Client: I have a nanobody designed against a stress-response A/B barrel domain-containing protein from Actinomycetota.

Target: MTLPMMRPMIRHHVITTLNDDAKHMGPAIQDALLEWVAGVPECLSFEIGLDLDLADNTGDLAIVAQFDSVEDYRVYATDERHLEIISTMIAPNASSIARSQINL

Starting design: QLQLVESGGGLVQAGGSMRLSCAASGTISDYTVGWHRQAPGKQRELVARIGDELKVYDDSVKGRFTISRDNTKNTVYLQMNSLKVEDTAVYYCAALRVIDPDSFRSEEYWGQGTQVTVSS

This is the structural model for those sequences.
């Protein structure tokens, strides 16, 4: 007997703070991620924005992404193009990356 | 333990060309590899970085420098054209790989650097 797969909706939040000399890279990072994620059907929604500088102690980029399952999140997270963007554009330019992942 | 060795630096006249090579001691196909430079009294800055197909250039070198890689030789190149006196610096090769996408932990390795001097 096989139980039906539960499909919890997962919301994945990322806040990235860029190094002071790399803040100008924000739009290029945003564009690269939007272009890539358009080809990732496992990612049900993807929003990314540059910080508006309206308050103290804010990051530089904010991402919200949603998935039907942990497995779909893993496909997104380990995608080869995703990892290339992280390694080439994000990780070298970031002073911090904060994440939170919740069930909806 | 990836080791990186830069070569190809030296003295060149302004307007000239030079090609730097970064040879790795092992497989680099999983790494993003970049060239950085540091002029006397200045902070180290990114010049160019190459992933699998993605290339990133600092604005000061766009149109003049080209980064490329040959994974079969575990080597990354920086072709520098239309060199200017302000390109004078020690050029470092660095390789970075994200080893855990959940934590964004990475391995990072640096070469010893090669001097590029552009004379007017």
């Amino acid at each position: 007997m096989t139980l039906p797969m539960m499909r919890p909706m997962i919301r994945h939040h990322v806040i990235t703070t860029l190094n002071d000399d790399a803040k100008h890279m924000g739009p290029a990072i945003q564009d690269a991620l939007l272009e890539w994620v358009a080809g990732v059907p496992e990612c049900l929604s993807f929003e990314i924005g540059l910080d508006l500088d309206l308050a103290d102690n804010t990051g530089d980029l904010a991402i919200v992404a949603q998935f039907d399952s942990v497995e779909d999140y893993r496909v997104y997270a380990t995608d080869e193009r995703h990892l290339e963007i992280i390694s080439t554009m994000i990780a070298p330019n970031a002073s911090s990356i904060a994440r939170s992942q919740i069930n909806l | 333990q990836l080791q990186l060795v830069e070569s190809g630096g030296g003295l060149v006249q302004a307007g000239g060309s030079m090609r730097l090579s970064c040879a790795a001691s092992g497989t680099i196909s999983d790494y993003t590899v970049g060239w950085h430079r540091q002029a006397p009294g200045k902070q180290r800055e990114l010049v160019a970085r190459i992933g699998d197909e993605l290339k990133v250039y600092d604005d000061s070198v766009k149109g003049r420098f080209t980064i490329s890689r040959d994974n079969t030789k575990n080597t990354v190149y920086l072709q520098m054209n239309s060199l200017k006196v302000e390109d004078t610096a020690v050029y470092y090769c660095a390789a970075l790989r994200v080893i855990d996408p959940d934590s964004f932990r990475s391995e990072e390795y640096w070469g010893q650097g090669t001097q590029v001097t552009v004379s007017s």

How does it sit?

Consultant: Mostly against the target helix running from L83 to I90. The binder's T32 in CDR1, R49 and L54 in CDR2, and several CDR3 side chains meet this helix, and CDR3 extends to the target strand bearing I97 and R99. Numbering is sequential along each chain and follows no antibody scheme. All structures and outcomes here are computed, not measured.

Client: Binder P101 touches target L83 and makes a backbone hydrogen bond to R99. What does P101->Y do?

Consultant: Predicted affinity is much higher, and the edit is carried forward. Y101 gives up that hydrogen bond but contacts both L83 and I86. Its large ring probably covers more of the helix's hydrophobic surface.

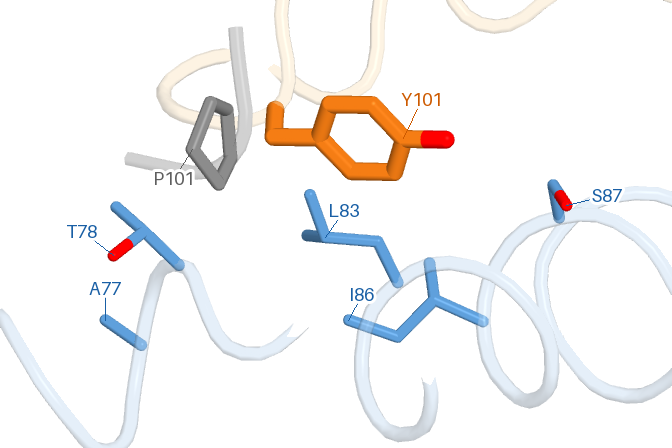
P101->Y, with the old side chain gray, the new one orange, and target residues including L83 and I86 blue. These views use one predicted model apiece and draw its polar contacts as dashes; the description keeps to bonds found in a majority of the models.

Client: With Y101 against target L83 and I86, what about Y101->V?

Consultant: That is predicted to impair binding severely. Valine keeps L83 and regains the backbone bond to target R99, but seems too short to reach I86.

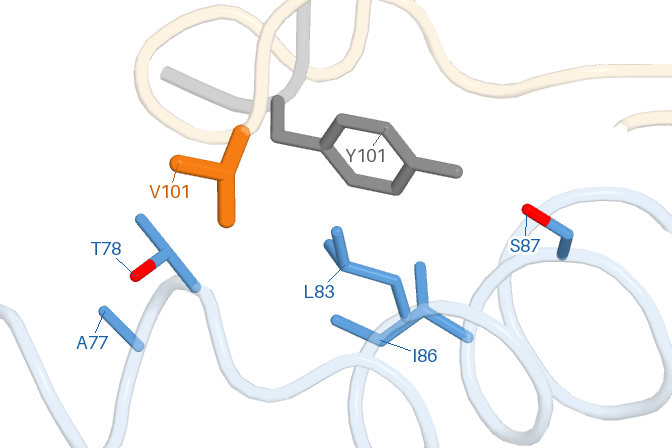
Y101->V beside target L83, I86 and S87.

Client: Binder T32 rests against target S87 and T88. How does T32->M fare?

Consultant: Predicted affinity is far lower. Methionine touches the same residues, and binder D102 even gains a salt bridge to target R99, so the contacts don't explain the drop. The longer chain may fit poorly here.

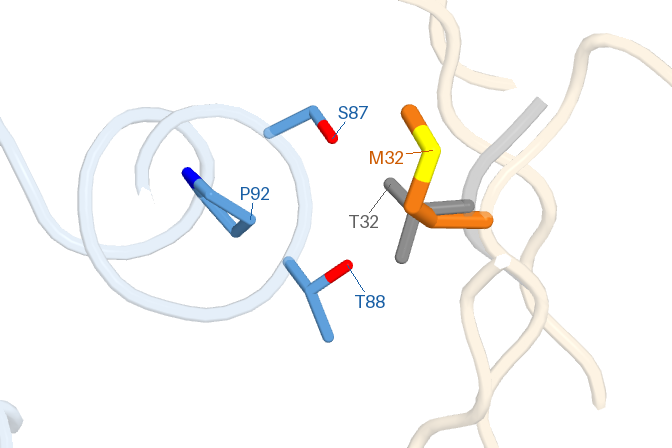
T32->M with target S87, T88 and P92.

Client: Binder G51 only grazes target E84 and T88. What happens with G51->I?

Consultant: It is predicted to be strongly deleterious. The variant cannot be placed reliably on the target, so any reason is tentative, but there may be no room for a branched side chain.

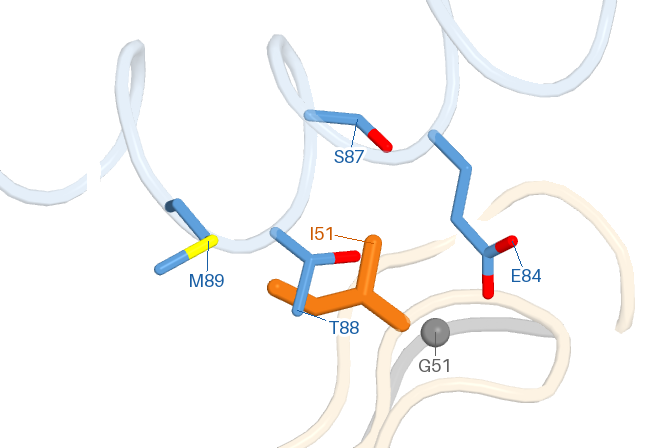
G51->I laid onto the earlier design's pose, near target E84, S87, T88 and M89.

Client: And Y101->D, replacing the ring that meets target L83 and I86?

Consultant: Predicted affinity falls sharply. Aspartate retains only L83, and its charge probably suits this hydrophobic patch poorly.

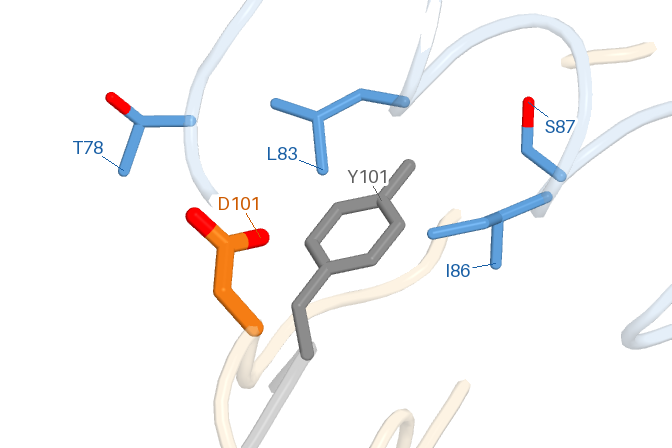
Y101->D near target L83, I86 and S87.

Client: Binder D52 hydrogen-bonds to target E84 through its backbone. What does D52->R change?

Consultant: The edit is predicted to be neutral, so D52 stays. Arginine keeps that bond and adds salt bridges to target E80 and E84. Their benefit may be offset by the cost of shedding water and ordering a flexible side chain.

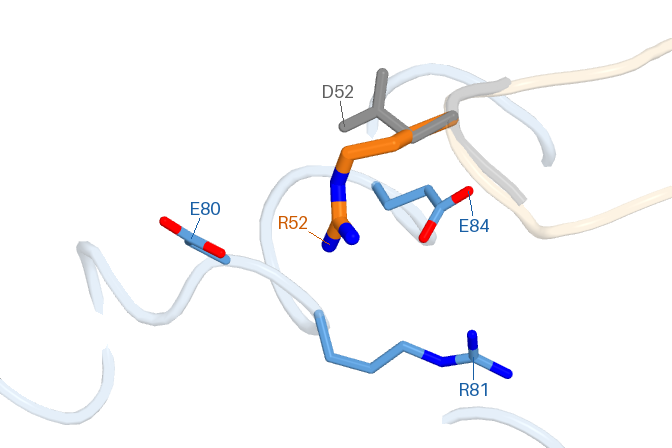
D52->R with target E80, R81 and E84.

Client: What if Y101->Q puts an uncharged polar group where tyrosine contacts target L83 and I86?

Consultant: Predicted affinity is lower. Glutamine makes the backbone bond to target R99, and binder D102 and F104 pick up some contacts, but position 101 loses both helix contacts. That again suggests the ring's packing matters.

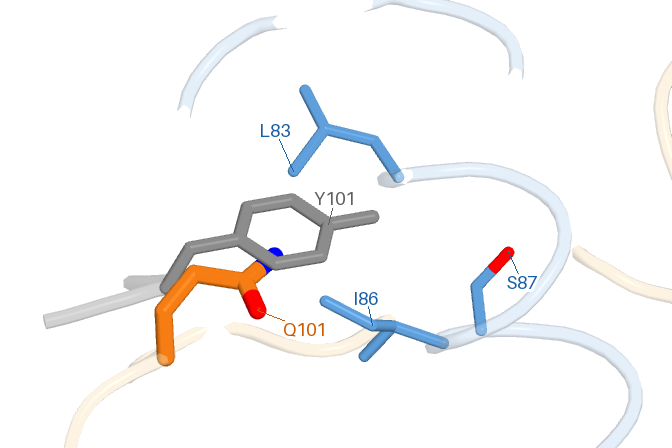
Y101->Q alongside target L83, I86 and S87.

Client: Binder R49 lies against target T88 and P92 and hydrogen-bonds to the T88 backbone. How about R49->F?

Consultant: A large loss in affinity is predicted. Phenylalanine keeps only P92, and new contacts elsewhere with target H24 and M25 apparently don't compensate. The ring cannot donate arginine's hydrogen bond, which is a likely cause.

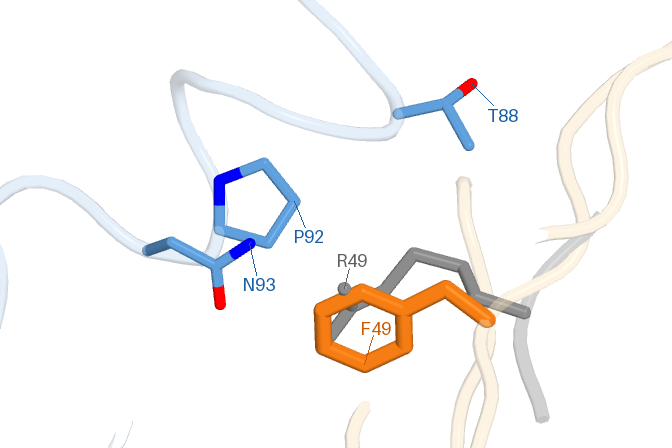
R49->F beside target T88, P92 and N93.

Client: Back at binder T32, next to target S87 and T88, what does T32->Y give?

Consultant: Much lower predicted affinity, with no trustworthy model of the complex. Taken with methionine, this suggests the position needs something small.

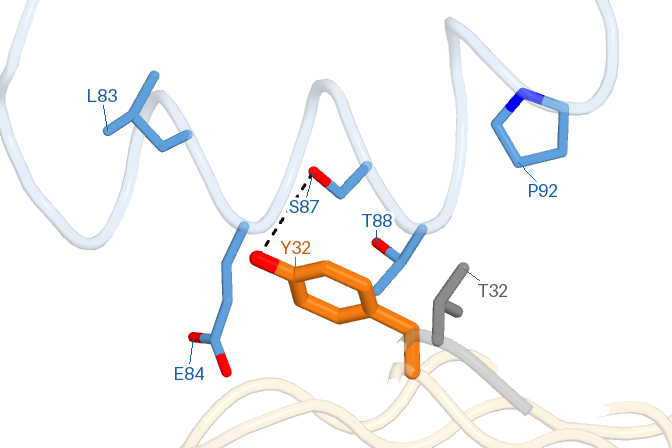
T32->Y with target E84, S87, T88 and P92.

Client: And G51->N, where glycine just brushes target E84 and T88?

Consultant: It is predicted to impair binding. Asparagine contacts T88 and bonds to its backbone, but the nanobody shifts. Binder R49 loses its own bond to that backbone, and T32 loses its packing against S87 and T88. The new contact seems to come at the expense of better ones.

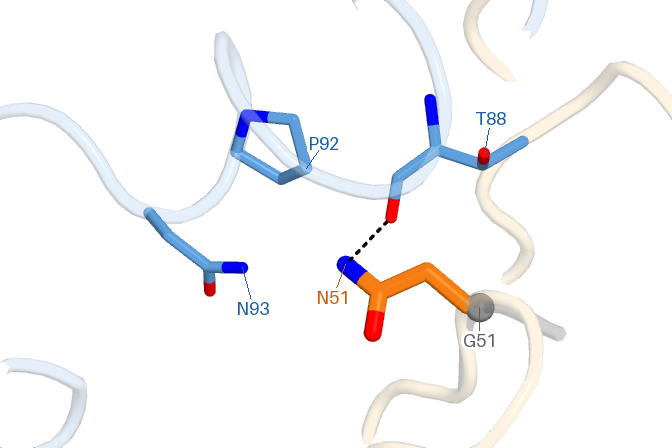
G51->N near target T88, P92 and N93, with the old binder laid onto the new pose.

Client: Binder F104 contacts target I86, I97 and R99. What is the effect of F104->L?

Consultant: It is predicted to be beneficial, and joins Y101 in the best design so far. Leucine sits against target A91 and I97. Binder Y101 adds a contact with S87, while D102 now rests against R99 and forms a salt bridge with it. The smaller hydrophobic side chain may let CDR3 settle more snugly.

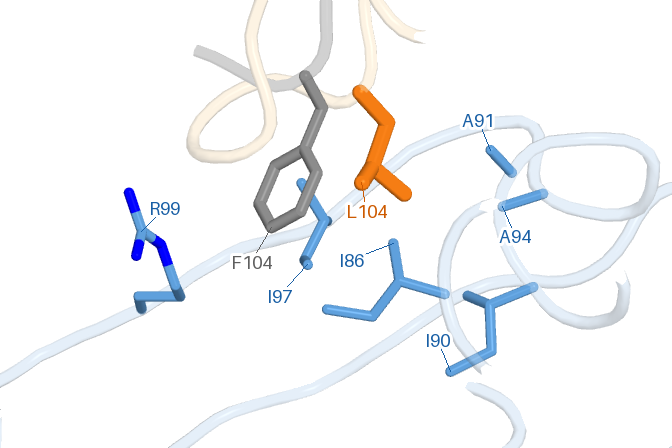
F104->L among target I86, A91, I97 and R99.

Client: On that design, what about R49->Y, given arginine's contacts with target T88 and P92?

Consultant: Predicted affinity is lower. Tyrosine keeps P92 and binder D58 gains a hydrogen bond to target H24, but the bond to the T88 backbone is gone. Neither aromatic ring appears to replace arginine's long polar reach.

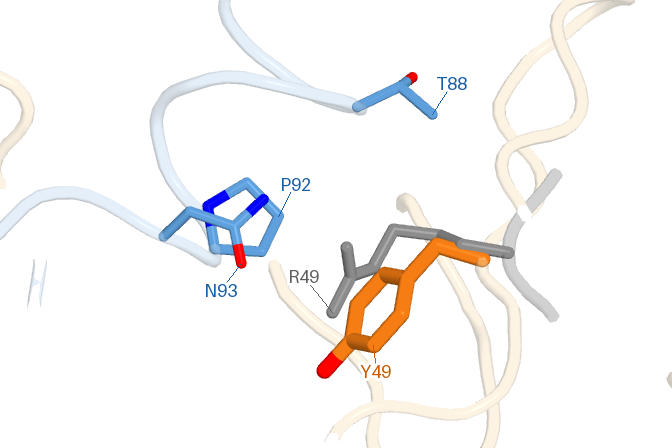
R49->Y with target T88, P92 and N93.

Client: Binder L54 nestles among target E84, I85, T88 and M89, with a backbone bond to E84. How does L54->F do?

Consultant: It is predicted to impair binding greatly. Phenylalanine keeps all of those and adds target R81, but binder T32 loses its hydrogen bond to T88. The extra bulk may disturb the neighbouring fit, though the contacts hardly account for so large an effect.

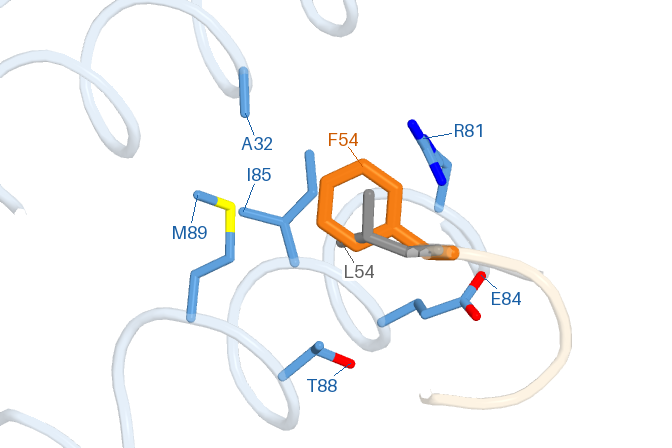
L54->F among target R81, E84, I85, T88 and M89.

Client: What about D52->Y, where the binder's backbone bonds to target E84?

Consultant: Predicted affinity is essentially unchanged, and the edit is not kept. The bond persists, as it does with arginine, so the side chain seems to matter little.

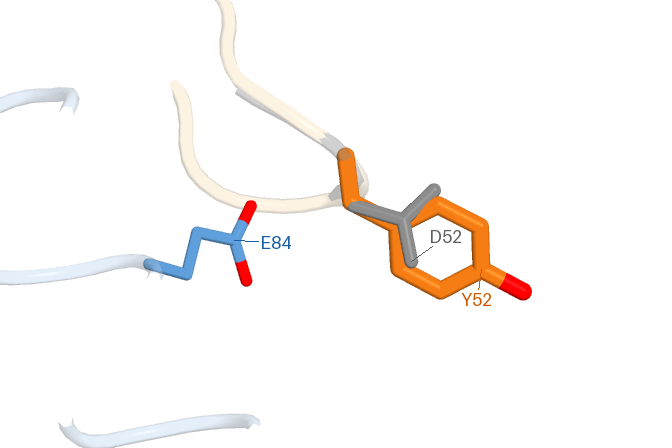
D52->Y next to target E84.

Client: Binder S103 makes only glancing contact with target I97. And S103->Y?

Consultant: The prediction is neutral, so serine stays. Tyrosine also just skims I97, and probably points mostly into solvent.

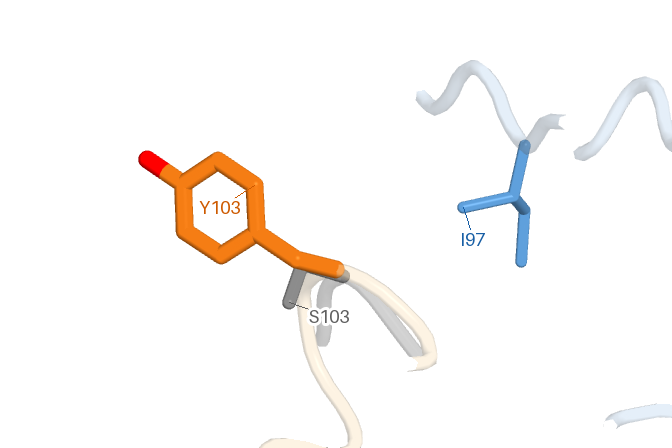
S103->Y near target I97.

Client: What does G51->Y do to glycine's light contact with target E84 and T88?

Consultant: Predicted affinity is much lower. Tyrosine presses against target E84, S87 and T88, but binder D52 and L54 lose their backbone bonds to E84, and T32 loses its bond to T88. All three replacements suggest that glycine lets CDR2 lie close to the helix.

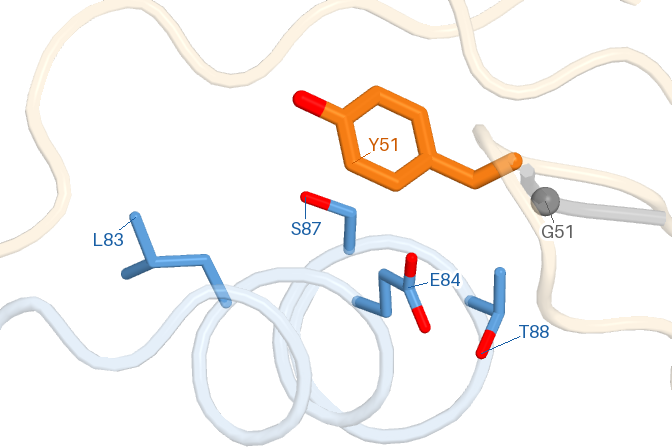
G51->Y beside target E84, S87 and T88.

Client: Binder V98 touches target S87. How does the V98->Y variant compare?

Consultant: The edit is predicted to be deleterious. Tyrosine reaches target A91 and P92 and bonds to the A91 backbone. However, binder Y101 loses L83, the hydrogen bonds from T32 to T88 and from D102 to R99 disappear, and binder D52 comes near the similarly charged E84. Accommodating the ring probably pulls the interface out of alignment.

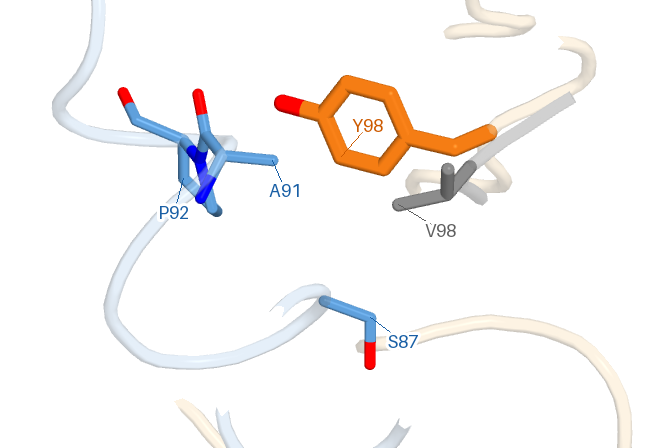
V98->Y with target S87, A91 and P92.

Client: Binder E53 has a backbone hydrogen bond to target E84. What about E53->H?

Consultant: Predicted affinity is about the same, and E53 is retained. Histidine makes the same bond, presumably because it needs only the main chain.

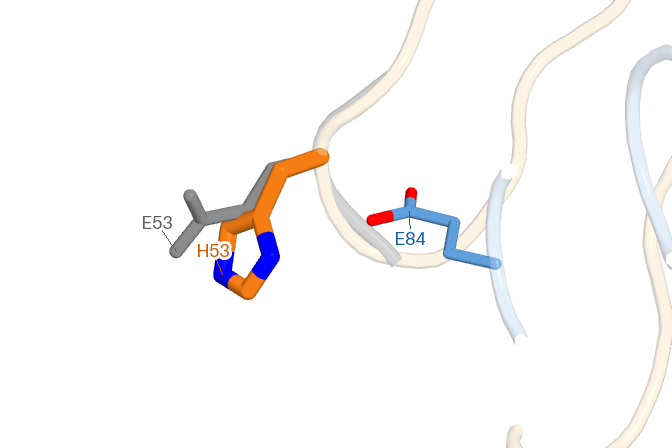
E53->H next to target E84.

Client: Which design is best overall?

Consultant: The one combining P101->Y and F104->L. Its predicted affinity is far higher than the starting design's, and its interface is modelled with confidence.

Final design: QLQLVESGGGLVQAGGSMRLSCAASGTISDYTVGWHRQAPGKQRELVARIGDELKVYDDSVKGRFTISRDNTKNTVYLQMNSLKVEDTAVYYCAALRVIDYDSLRSEEYWGQGTQVTVSS

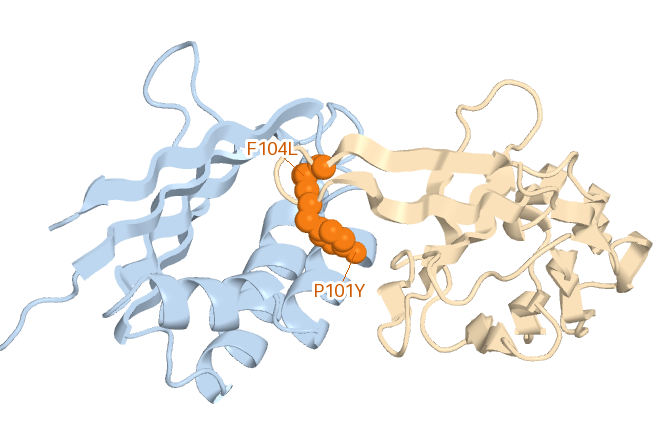
The final complex, with the target pale blue, the binder pale orange, and the changed side chains Y101 and L104 as orange spheres.

Client: So what does this target want from a binder?

Consultant: The predictions favor a close fit along its helix. In CDR3, they favor tyrosine at 101 over smaller or polar replacements, covering target L83 and I86, and leucine over phenylalanine at 104, against A91 and I97. Binder D102 pairs with target R99, though no variant tests it. Around target T88, they favor the binder's small, hydrogen-bonding T32, arginine at 49 to reach the target backbone, glycine at 51 and leucine at 54.

Binder positions 52 and 53 bond through their backbones and, like 103, tolerate the replacements tried. The predictions argue against aromatic rings at 49, 54 and 98 and against added bulk at 32 or 51. Several such edits make new contacts, yet lose hydrogen bonds to target E84 or T88 and have lower predicted affinity.